# Binding around a loop phenylalanine of a Nocardia DUF4440 protein

A phenylalanine set in a loop is the most distinctive residue of this site on the DUF4440 domain-containing protein from Nocardia. Variants of a 94-residue minibinder were compared against this target. All structures and all shifts in binding came from computation, not from experiment.

Target sequence: MRPNLNDPTADPTTQAVAAELAGELQRALETGDADLYDNSFAADVLWGTPFGALVIGHSQINAIHRGMMQPANSPAPASRFEVVVATSPAPGLIVTQIRRQAVDPGGFSEVALYVLVEREGKWWLSAAQNTPIDESKSALKRANSDSAS

Starting binder: MKISREELEELMDIALASDDPEDFKDLLDVIQNAEGKYDLTEEEAEEAKEVLKTLIERRKNEEVFMMAWYGLFILSLEENKEEIIEFLREVLRR

In silico complex, binder last:
């Protein structure tokens, strides 16, 4: 029999942790603050890029994010971060999908699966896999563009 | 296995001629696997870096910009990464 792995008694904590992560990512992007964006990353985090590469370790991905988010680079295009789902399939484990949605046309959108592990009252990002959302092929996006003319 | 110089040049030409992220993906695969799978020479790696810098400077598509930045960082030696950050800072000042 297939078990339900989510612990519903952990749900208030699970939702709060996921929401705080989404909020931190949002604030970090808005202010160009790569250290805040990476604040929860474990030292040995596995970071799956949206483009099929794997970056291992906070030090490596933080260097990349500092380059991308430098204040002089102009602000990243505006994005909203939204928790799609968050579950706790084992004690001290949260799995959450968070959507980064570009506000303006030509921005970059993605969904990301995050794995968080609790150590001594703090939640650490152990792994992330980012997946780009291809807005250019959306039938709904095409229909909305036509009606806006 | 080695990519031919002719194949690499074709991928670079395609990437430079287009704003579509789909047209960049094959070059990005070569860059991300420059050692081992494709076995790029030092000269080929430097040519690829110049293409990536050009795409970063253009920033015509945000996804291509991110692809090029990840590629440039991955292709670069650890001691050169501060120089890459300075390059980006200078480009965006223009």
């Amino acid at each position: 029999m297939r078990p339900n792995l989510n612990d519903p008694t952990a749900d208030p904590t699970t939702q709060a942790v996921a929401a705080e992560l989404a909020g931190e990512l949002q604030r970090a992007l808005e202010t160009g603050d790569a250290d805040l964006y990476d604040n929860s990353f474990a030292a040995d985090v596995l970071w799956g890029t949206p483009f099929g590469a794997l970056v291992i370790g906070h030090s490596q991905i933080n260097a990349i994010h500092r380059g991308m988010m430098q204040p002089a680079n102009s602000p990243a295009p505006a994005s909203r971060f939204e928790v799609v789902v968050a579950t706790s399939p084992a004690p001290g484990l949260i799995v959450t999908q968070i959507r980064r949605q570009a506000v303006d046309p030509g921005g970059f959108s993605e969904v990301a699966l995050y794995v968080l592990v609790e150590r001594e009252g703090k939640w650490w990002l152990s792994a992330a896999q980012n997946t780009p959302i291809d807005e250019s092929k959306s039938a709904l996006k095409r229909a909305n563009s036509d009606s806006a003319s | 296995m080695k990519i031919s110089r002719e194949e690499l040049e074709e991928l670079m030409d395609i990437a430079l001629a287009s704003d579509d992220p789909e047209d960049f993906k094959d070059l990005l695969d070569v860059i991300q696997n420059a050692e081992g799978k494709y076995d790029l020479t030092e000269e080929e790696a430097e040519e690829a870096k110049e293409v990536l810098k050009t795409l970063i400077e253009r920033r015509k598509n945000e996804e291509v910009f991110m692809m090029a930045w990840y590629g440039l960082f991955i292709l670069s030696l650890e001691e050169n990464k501060e120089e890459i950050i300075e390059f980006l800072r200078e480009v965006l000042r223009r």

That phenylalanine, target F51, was initially surrounded by binder L28 from helix 2 and E63, M66, M67 and Y70 from helix 4. Nearby, binder W69 and F73 lay against a target helix bearing A63, I64, G67 and M68. Each mutant was made from, and compared with, the best design so far, called the template.

## 1. F65Y

With F65Y, the binder's predicted affinity for the target rose. F65, on helix 4, had made no lasting contact. The tyrosine lay against target M68 and hydrogen-bonded to its backbone, suggesting that the added hydroxyl anchored the ring. Binder W69 and E78 lost hydrogen bonds to target I64 and Q60, respectively, yet this mutant became the template.

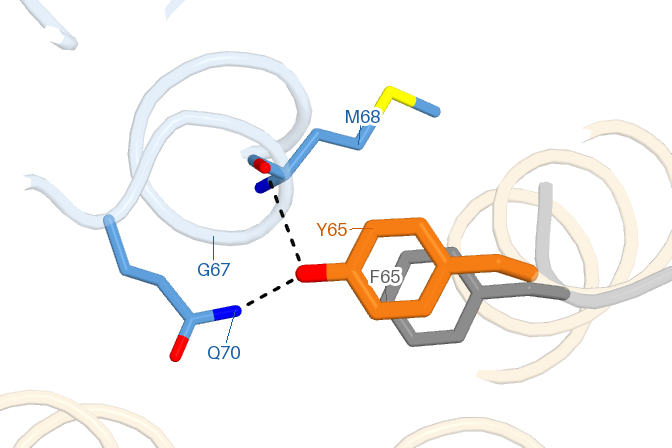
F65Y is shown with the old side chain in gray, the new one in orange, and target G67, M68 and Q70 in blue. These views use one predicted model apiece and draw its polar contacts as dashes; some don't hold up in repeat predictions, and the text doesn't count them.

## 2. N61T/M67W/W69H

Swapping in N61T/M67W/W69H gave a much weaker predicted binder. In the template, loop residue N61 had no steady contact, M67 touched target F51, and W69 covered target G67 and M68. The mutant could not be placed reliably. Tryptophan may have crowded F51, or histidine covered too little of the target helix, but the effects were not separated.

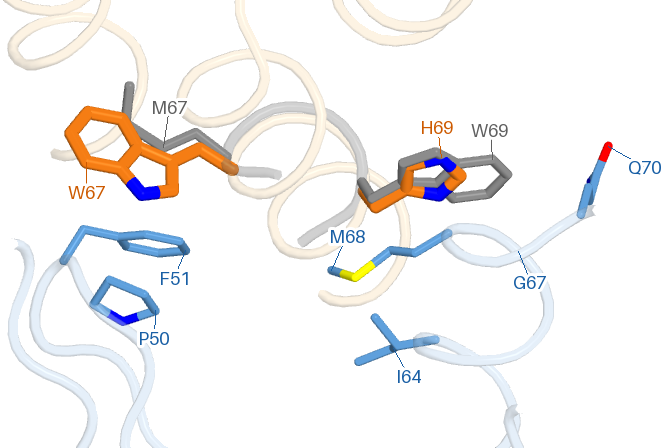
W69H and M67W are shown with target P50, F51, I64, G67 and M68.

## 3. M66G/Y70W

M66G/Y70W likely disfavored complex formation, by a large predicted margin. Binder M66 had nestled among target F51, M68 and F108, while Y70 hydrogen-bonded to target W47 and spanned the F51 loop and neighboring helix. No trustworthy binding arrangement emerged. Glycine removes packing and tryptophan lacks tyrosine's hydroxyl, so either edit could have been responsible.

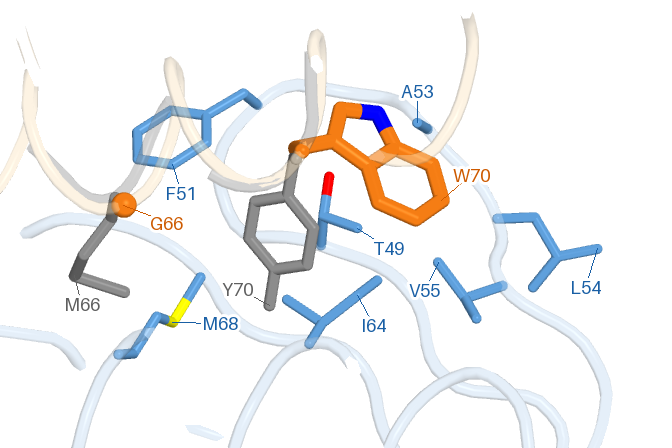
Y70W and M66G are overlaid on the template's pose, beside target T49, F51, I64 and M68.

## 4. I84Y

The I84Y mutant's modelled grip was about as tight as before. On helix 5, I84 had made no steady contact, whereas tyrosine reached target A63 and hydrogen-bonded to its backbone. A new bond may only repay the cost of displacing water, which could explain the tie. The template was unchanged.

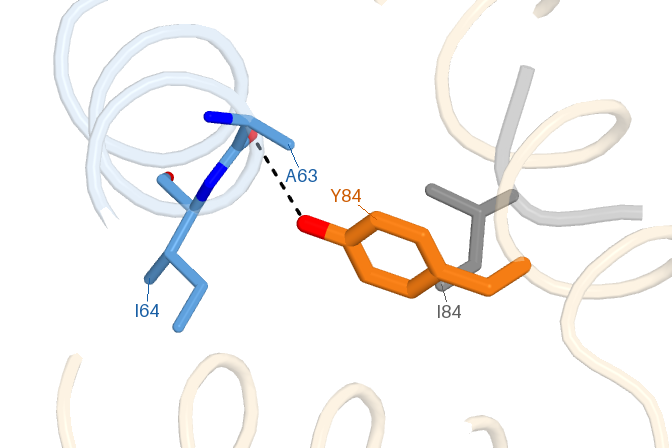
I84Y is shown beside target A63 and I64.

## 5. E63F/Y65L/F73Y

E63F/Y65L/F73Y was expected to weaken binding greatly. Along helix 4, E63 had touched target F51 and F108, Y65 had bonded to target M68, and F73 had rested on target Q60 and I64. Leucine cannot supply the tyrosine's hydrogen bond, a plausible cost, but the mutant's placement was too uncertain to establish a cause.

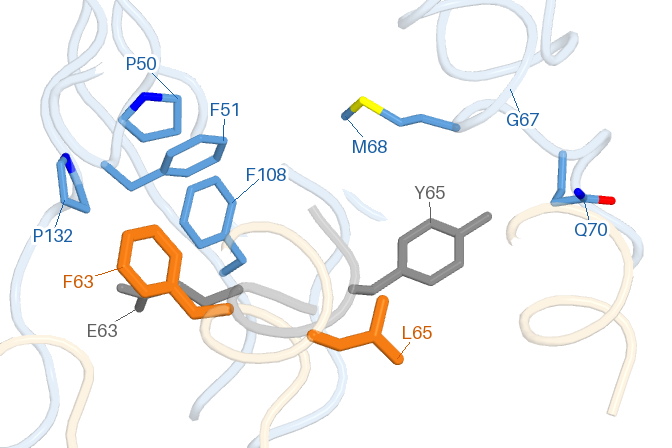
E63F and Y65L are shown with target F51, M68, Q70 and F108.

## 6. F73G/I85E

When the binder was modified through F73G/I85E, its predicted affinity rose sharply. Glycine gave up the ring's packing against target Q60 and I64 and only grazed I64. On helix 5, E85 brushed target R66, where isoleucine had made no steady contact, and binder L88 gained contact with target Q70.

These light contacts hardly explain so large a gain. Removing the ring may have let the helices settle together, and glutamate complements arginine's charge. Both edits entered the template.

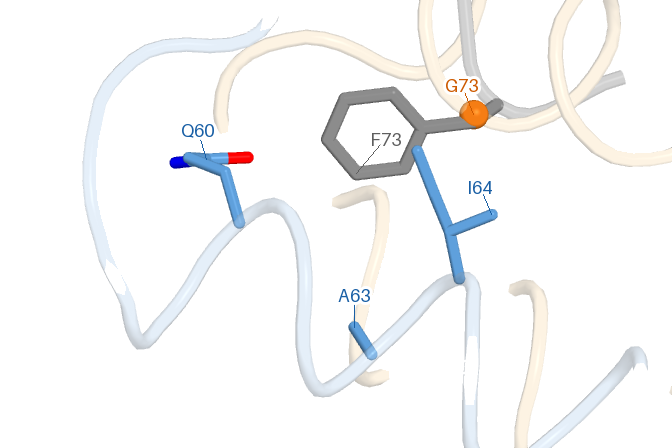
F73G is shown facing target Q60, A63 and I64.

## 7. F24M/I84Y/L92A

With F24M/I84Y/L92A swapped in, the design ended up a stronger predicted binder and became the template. Position 24, on helix 2, stayed off the interface. I84, which by now touched target A63 and I64, became a tyrosine that lay against A63 and bonded to its backbone. Shortening L92 traded packing on target A72 for glancing contact with Q70 and N73. Binder L77 also gained target A63, while L88 lost Q70.

Since I84Y alone had been neutral, the gain may have come from its companions or from the changed template.

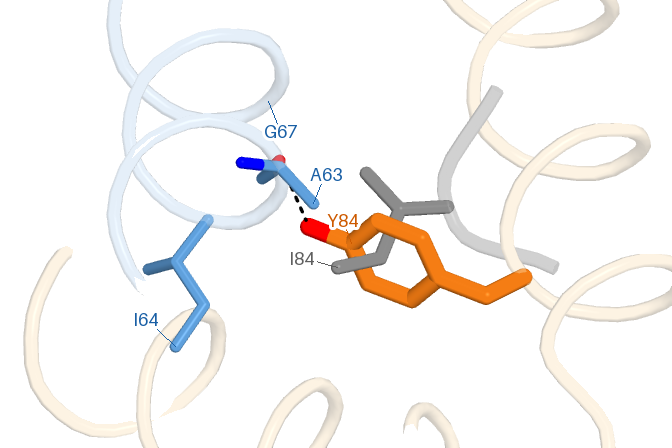
I84Y is shown with target A63, I64 and G67.

## 8. Y70V

Y70V was predicted to disfavor complex formation. Valine kept contact with target T49 and F51, but lost P50, I64, M68 and the hydrogen bond to W47. This single edit suggested that the position needed tyrosine's reach, its hydroxyl, or both.

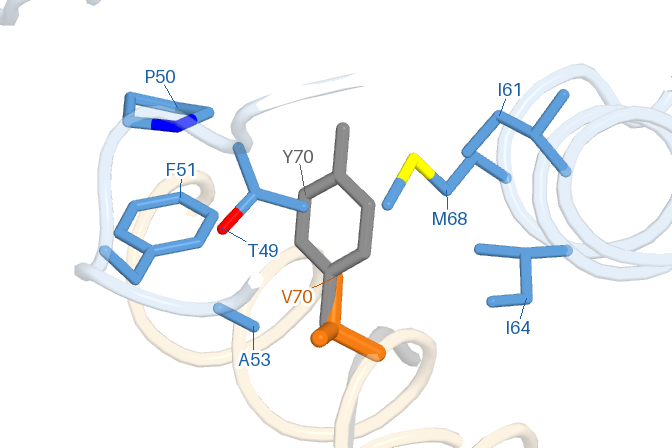
Y70V is shown among target T49, P50, F51, I64 and M68.

## 9. E62I/G73Y/L77Q

The E62I/G73Y/L77Q mutant's computed grip was far looser than before. On helix 4, residue 62 moved from target P77 to G107 and F108. Y73 met target Q60, A63 and I64 and hydrogen-bonded to Q60. Binder L77 had covered that same patch, but glutamine only skimmed Q60. The result fitted a preference for little bulk at binder position 73, without isolating it.

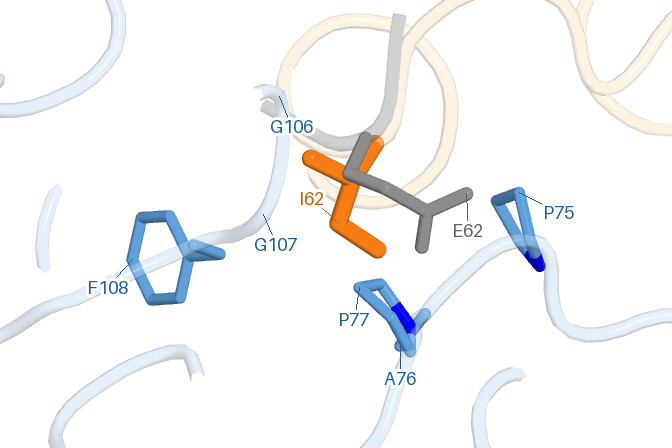
E62I is shown near target P77, G107 and F108.

## 10. E62D/W69F/E85R

E62D/W69F/E85R was expected to weaken binding severely. The binder shifted, with D62 leaving target P77 for G107 and F108, and F69 keeping target G67 and M68 while adding N73. Binder Y65 lost its hold on M68. In the template, E85 had formed a salt bridge with target R66, whereas R85 made no steady contact. Charge repulsion and the smaller ring at 69 may both have contributed.

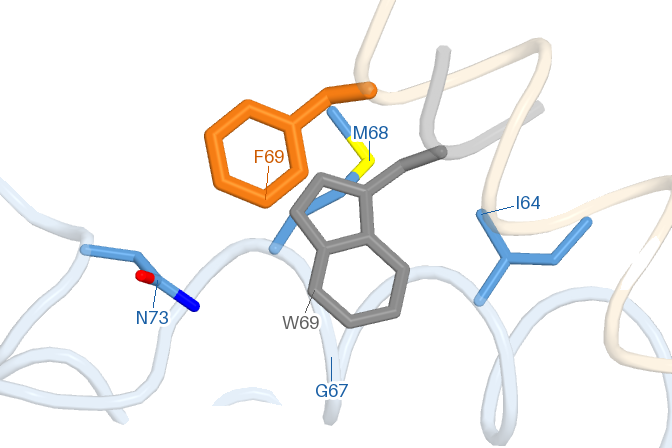
W69F is shown with target I64, G67, M68 and N73.

## 11. M24L/A34Y

After M24L/A34Y, predicted affinity held roughly steady. Neither binder position 24 in helix 2 nor position 34 in a loop engaged the target before or after, which probably explains the indifference. The edits were not kept.

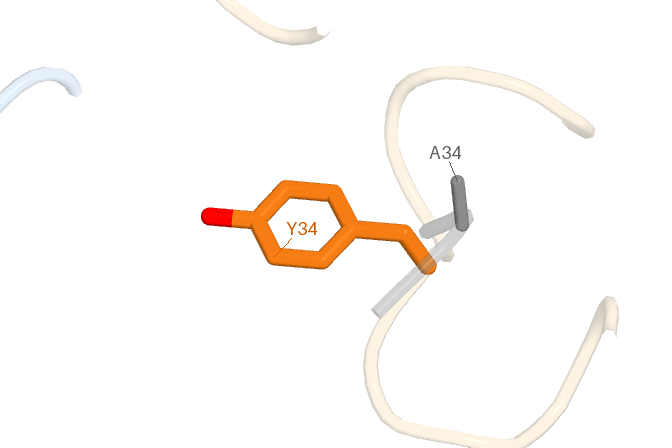
A34Y is shown with no target residue near enough to draw.

## 12. L28A/L77F

Swapping in L28A/L77F left a weaker predicted binder. Alanine no longer reached target F51. F77 touched target S59 and Q60, giving up the leucine's contacts with A63 and I64. Thinner cover over F51 or an awkwardly fitting ring could account for the decline, which came despite a new hydrogen bond from the binder's A92 backbone to target Q70.

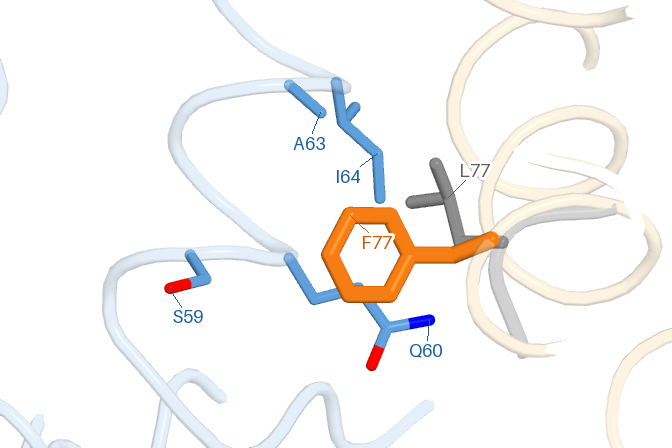
L77F is shown beside target S59, Q60, A63 and I64.

## 13. L88F/V91I

L88F/V91I likely hindered complex formation, according to the prediction. On helix 5, F88 kept target R66 and added G67 and Q70, while I91 kept Q70 and gained a hydrogen bond from its backbone to target N73. However, binder E85 lost its salt bridge with R66. The added bulk may have displaced an interaction worth more than the new contacts.

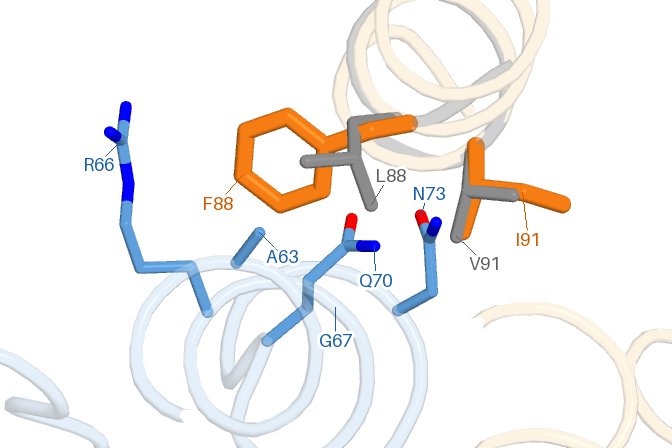
L88F and V91I are shown with target R66, G67, Q70 and N73.

## 14. M66F/L77F

The M66F/L77F mutant's modelled hold was looser than the template's. F66 retained target F51, M68 and F108 and added R100, while F77 again left target A63 and I64 and picked up S59. Both mutants carrying L77F fared worse, casting suspicion on that ring, although it was never tested alone.

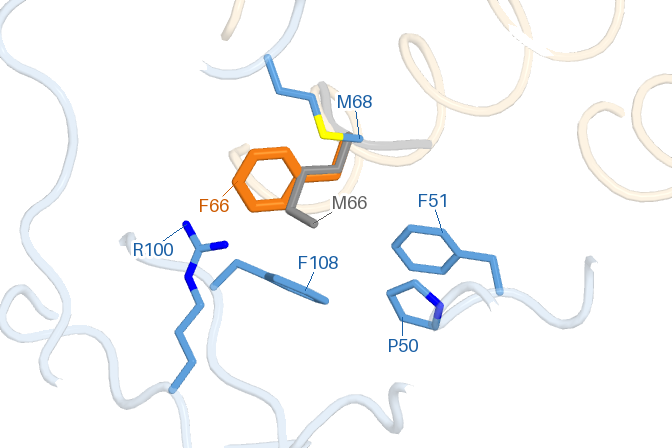
M66F is shown among target F51, M68, R100 and F108.

## 15. L77G

L77G was expected to leave binding about as it was. Glycine lost the leucine's contacts with target Q60, A63 and I64, while binder E62 gained target G107 and binder I74 gained target V55. The leucine's packing thus seemed dispensable or replaceable, so its loss alone would not explain the glutamine and phenylalanine mutants. The template kept L77.

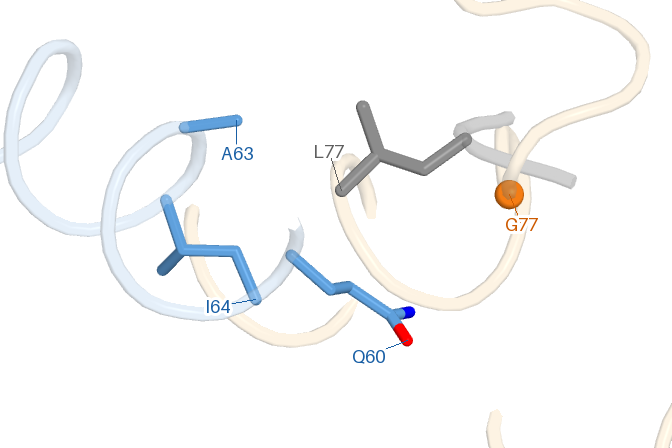
L77G is shown opposite target Q60, A63 and I64.

## 16. A34I/M66R

With A34I/M66R, computed affinity stayed about level. Binder A34 had made no steady contact, but isoleucine reached target G52. R66 on the binder preserved methionine's contacts with target F51, M68 and F108, presumably through its long aliphatic stem, and added a salt bridge to target E110. The cost of partly burying a charge may have offset the additions. Neither edit was kept.

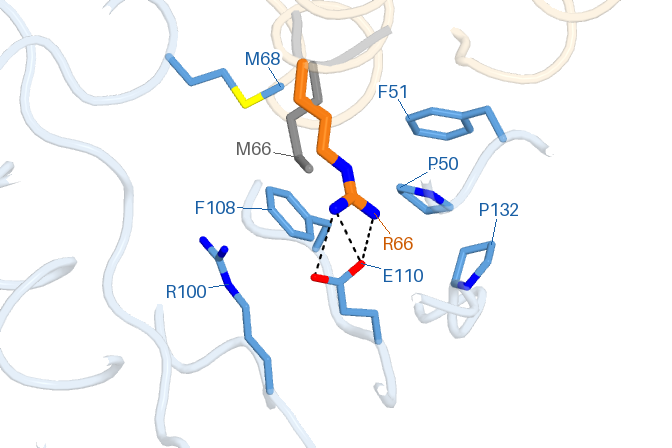
M66R is shown with target F51, M68, F108 and E110.

## The best design and what the target wants

Mutant 7 was the best overall. It carried F24M/F65Y/F73G/I84Y/I85E/L92A and was predicted to bind far better than the start, with a confidently modelled interface.

Final binder: MKISREELEELMDIALASDDPEDMKDLLDVIQNAEGKYDLTEEEAEEAKEVLKTLIERRKNEEVYMMAWYGLGILSLEENKEEYEEFLREVARR

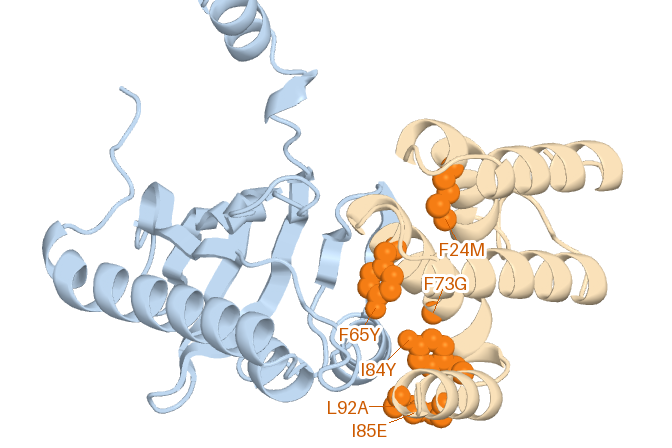
The whole final complex is shown with the target in pale blue, the binder in pale orange, and side chains that differ from the start as orange spheres.

The predictions favored enclosing target F51 with binder L28, E63, M66, M67 and Y70. Single edits gave the clearest support to tyrosines at binder positions 70 and 65, hydrogen-bonded to target W47 and the M68 backbone, respectively. Combined edits pointed, less firmly, to a long flexible side chain at binder position 66, tryptophan at 69 over target G67 and M68, glycine at 73, and an acid at 85 facing target R66.

They argued against shrinking binder Y70 to valine, and against combinations that put rings at 73 or 77, reversed the charge at 85, or enlarged 88 and 91. Extra contacts alone did not reliably improve predicted binding. The favored design combined a covered F51 and anchored tyrosines with room for the target helix.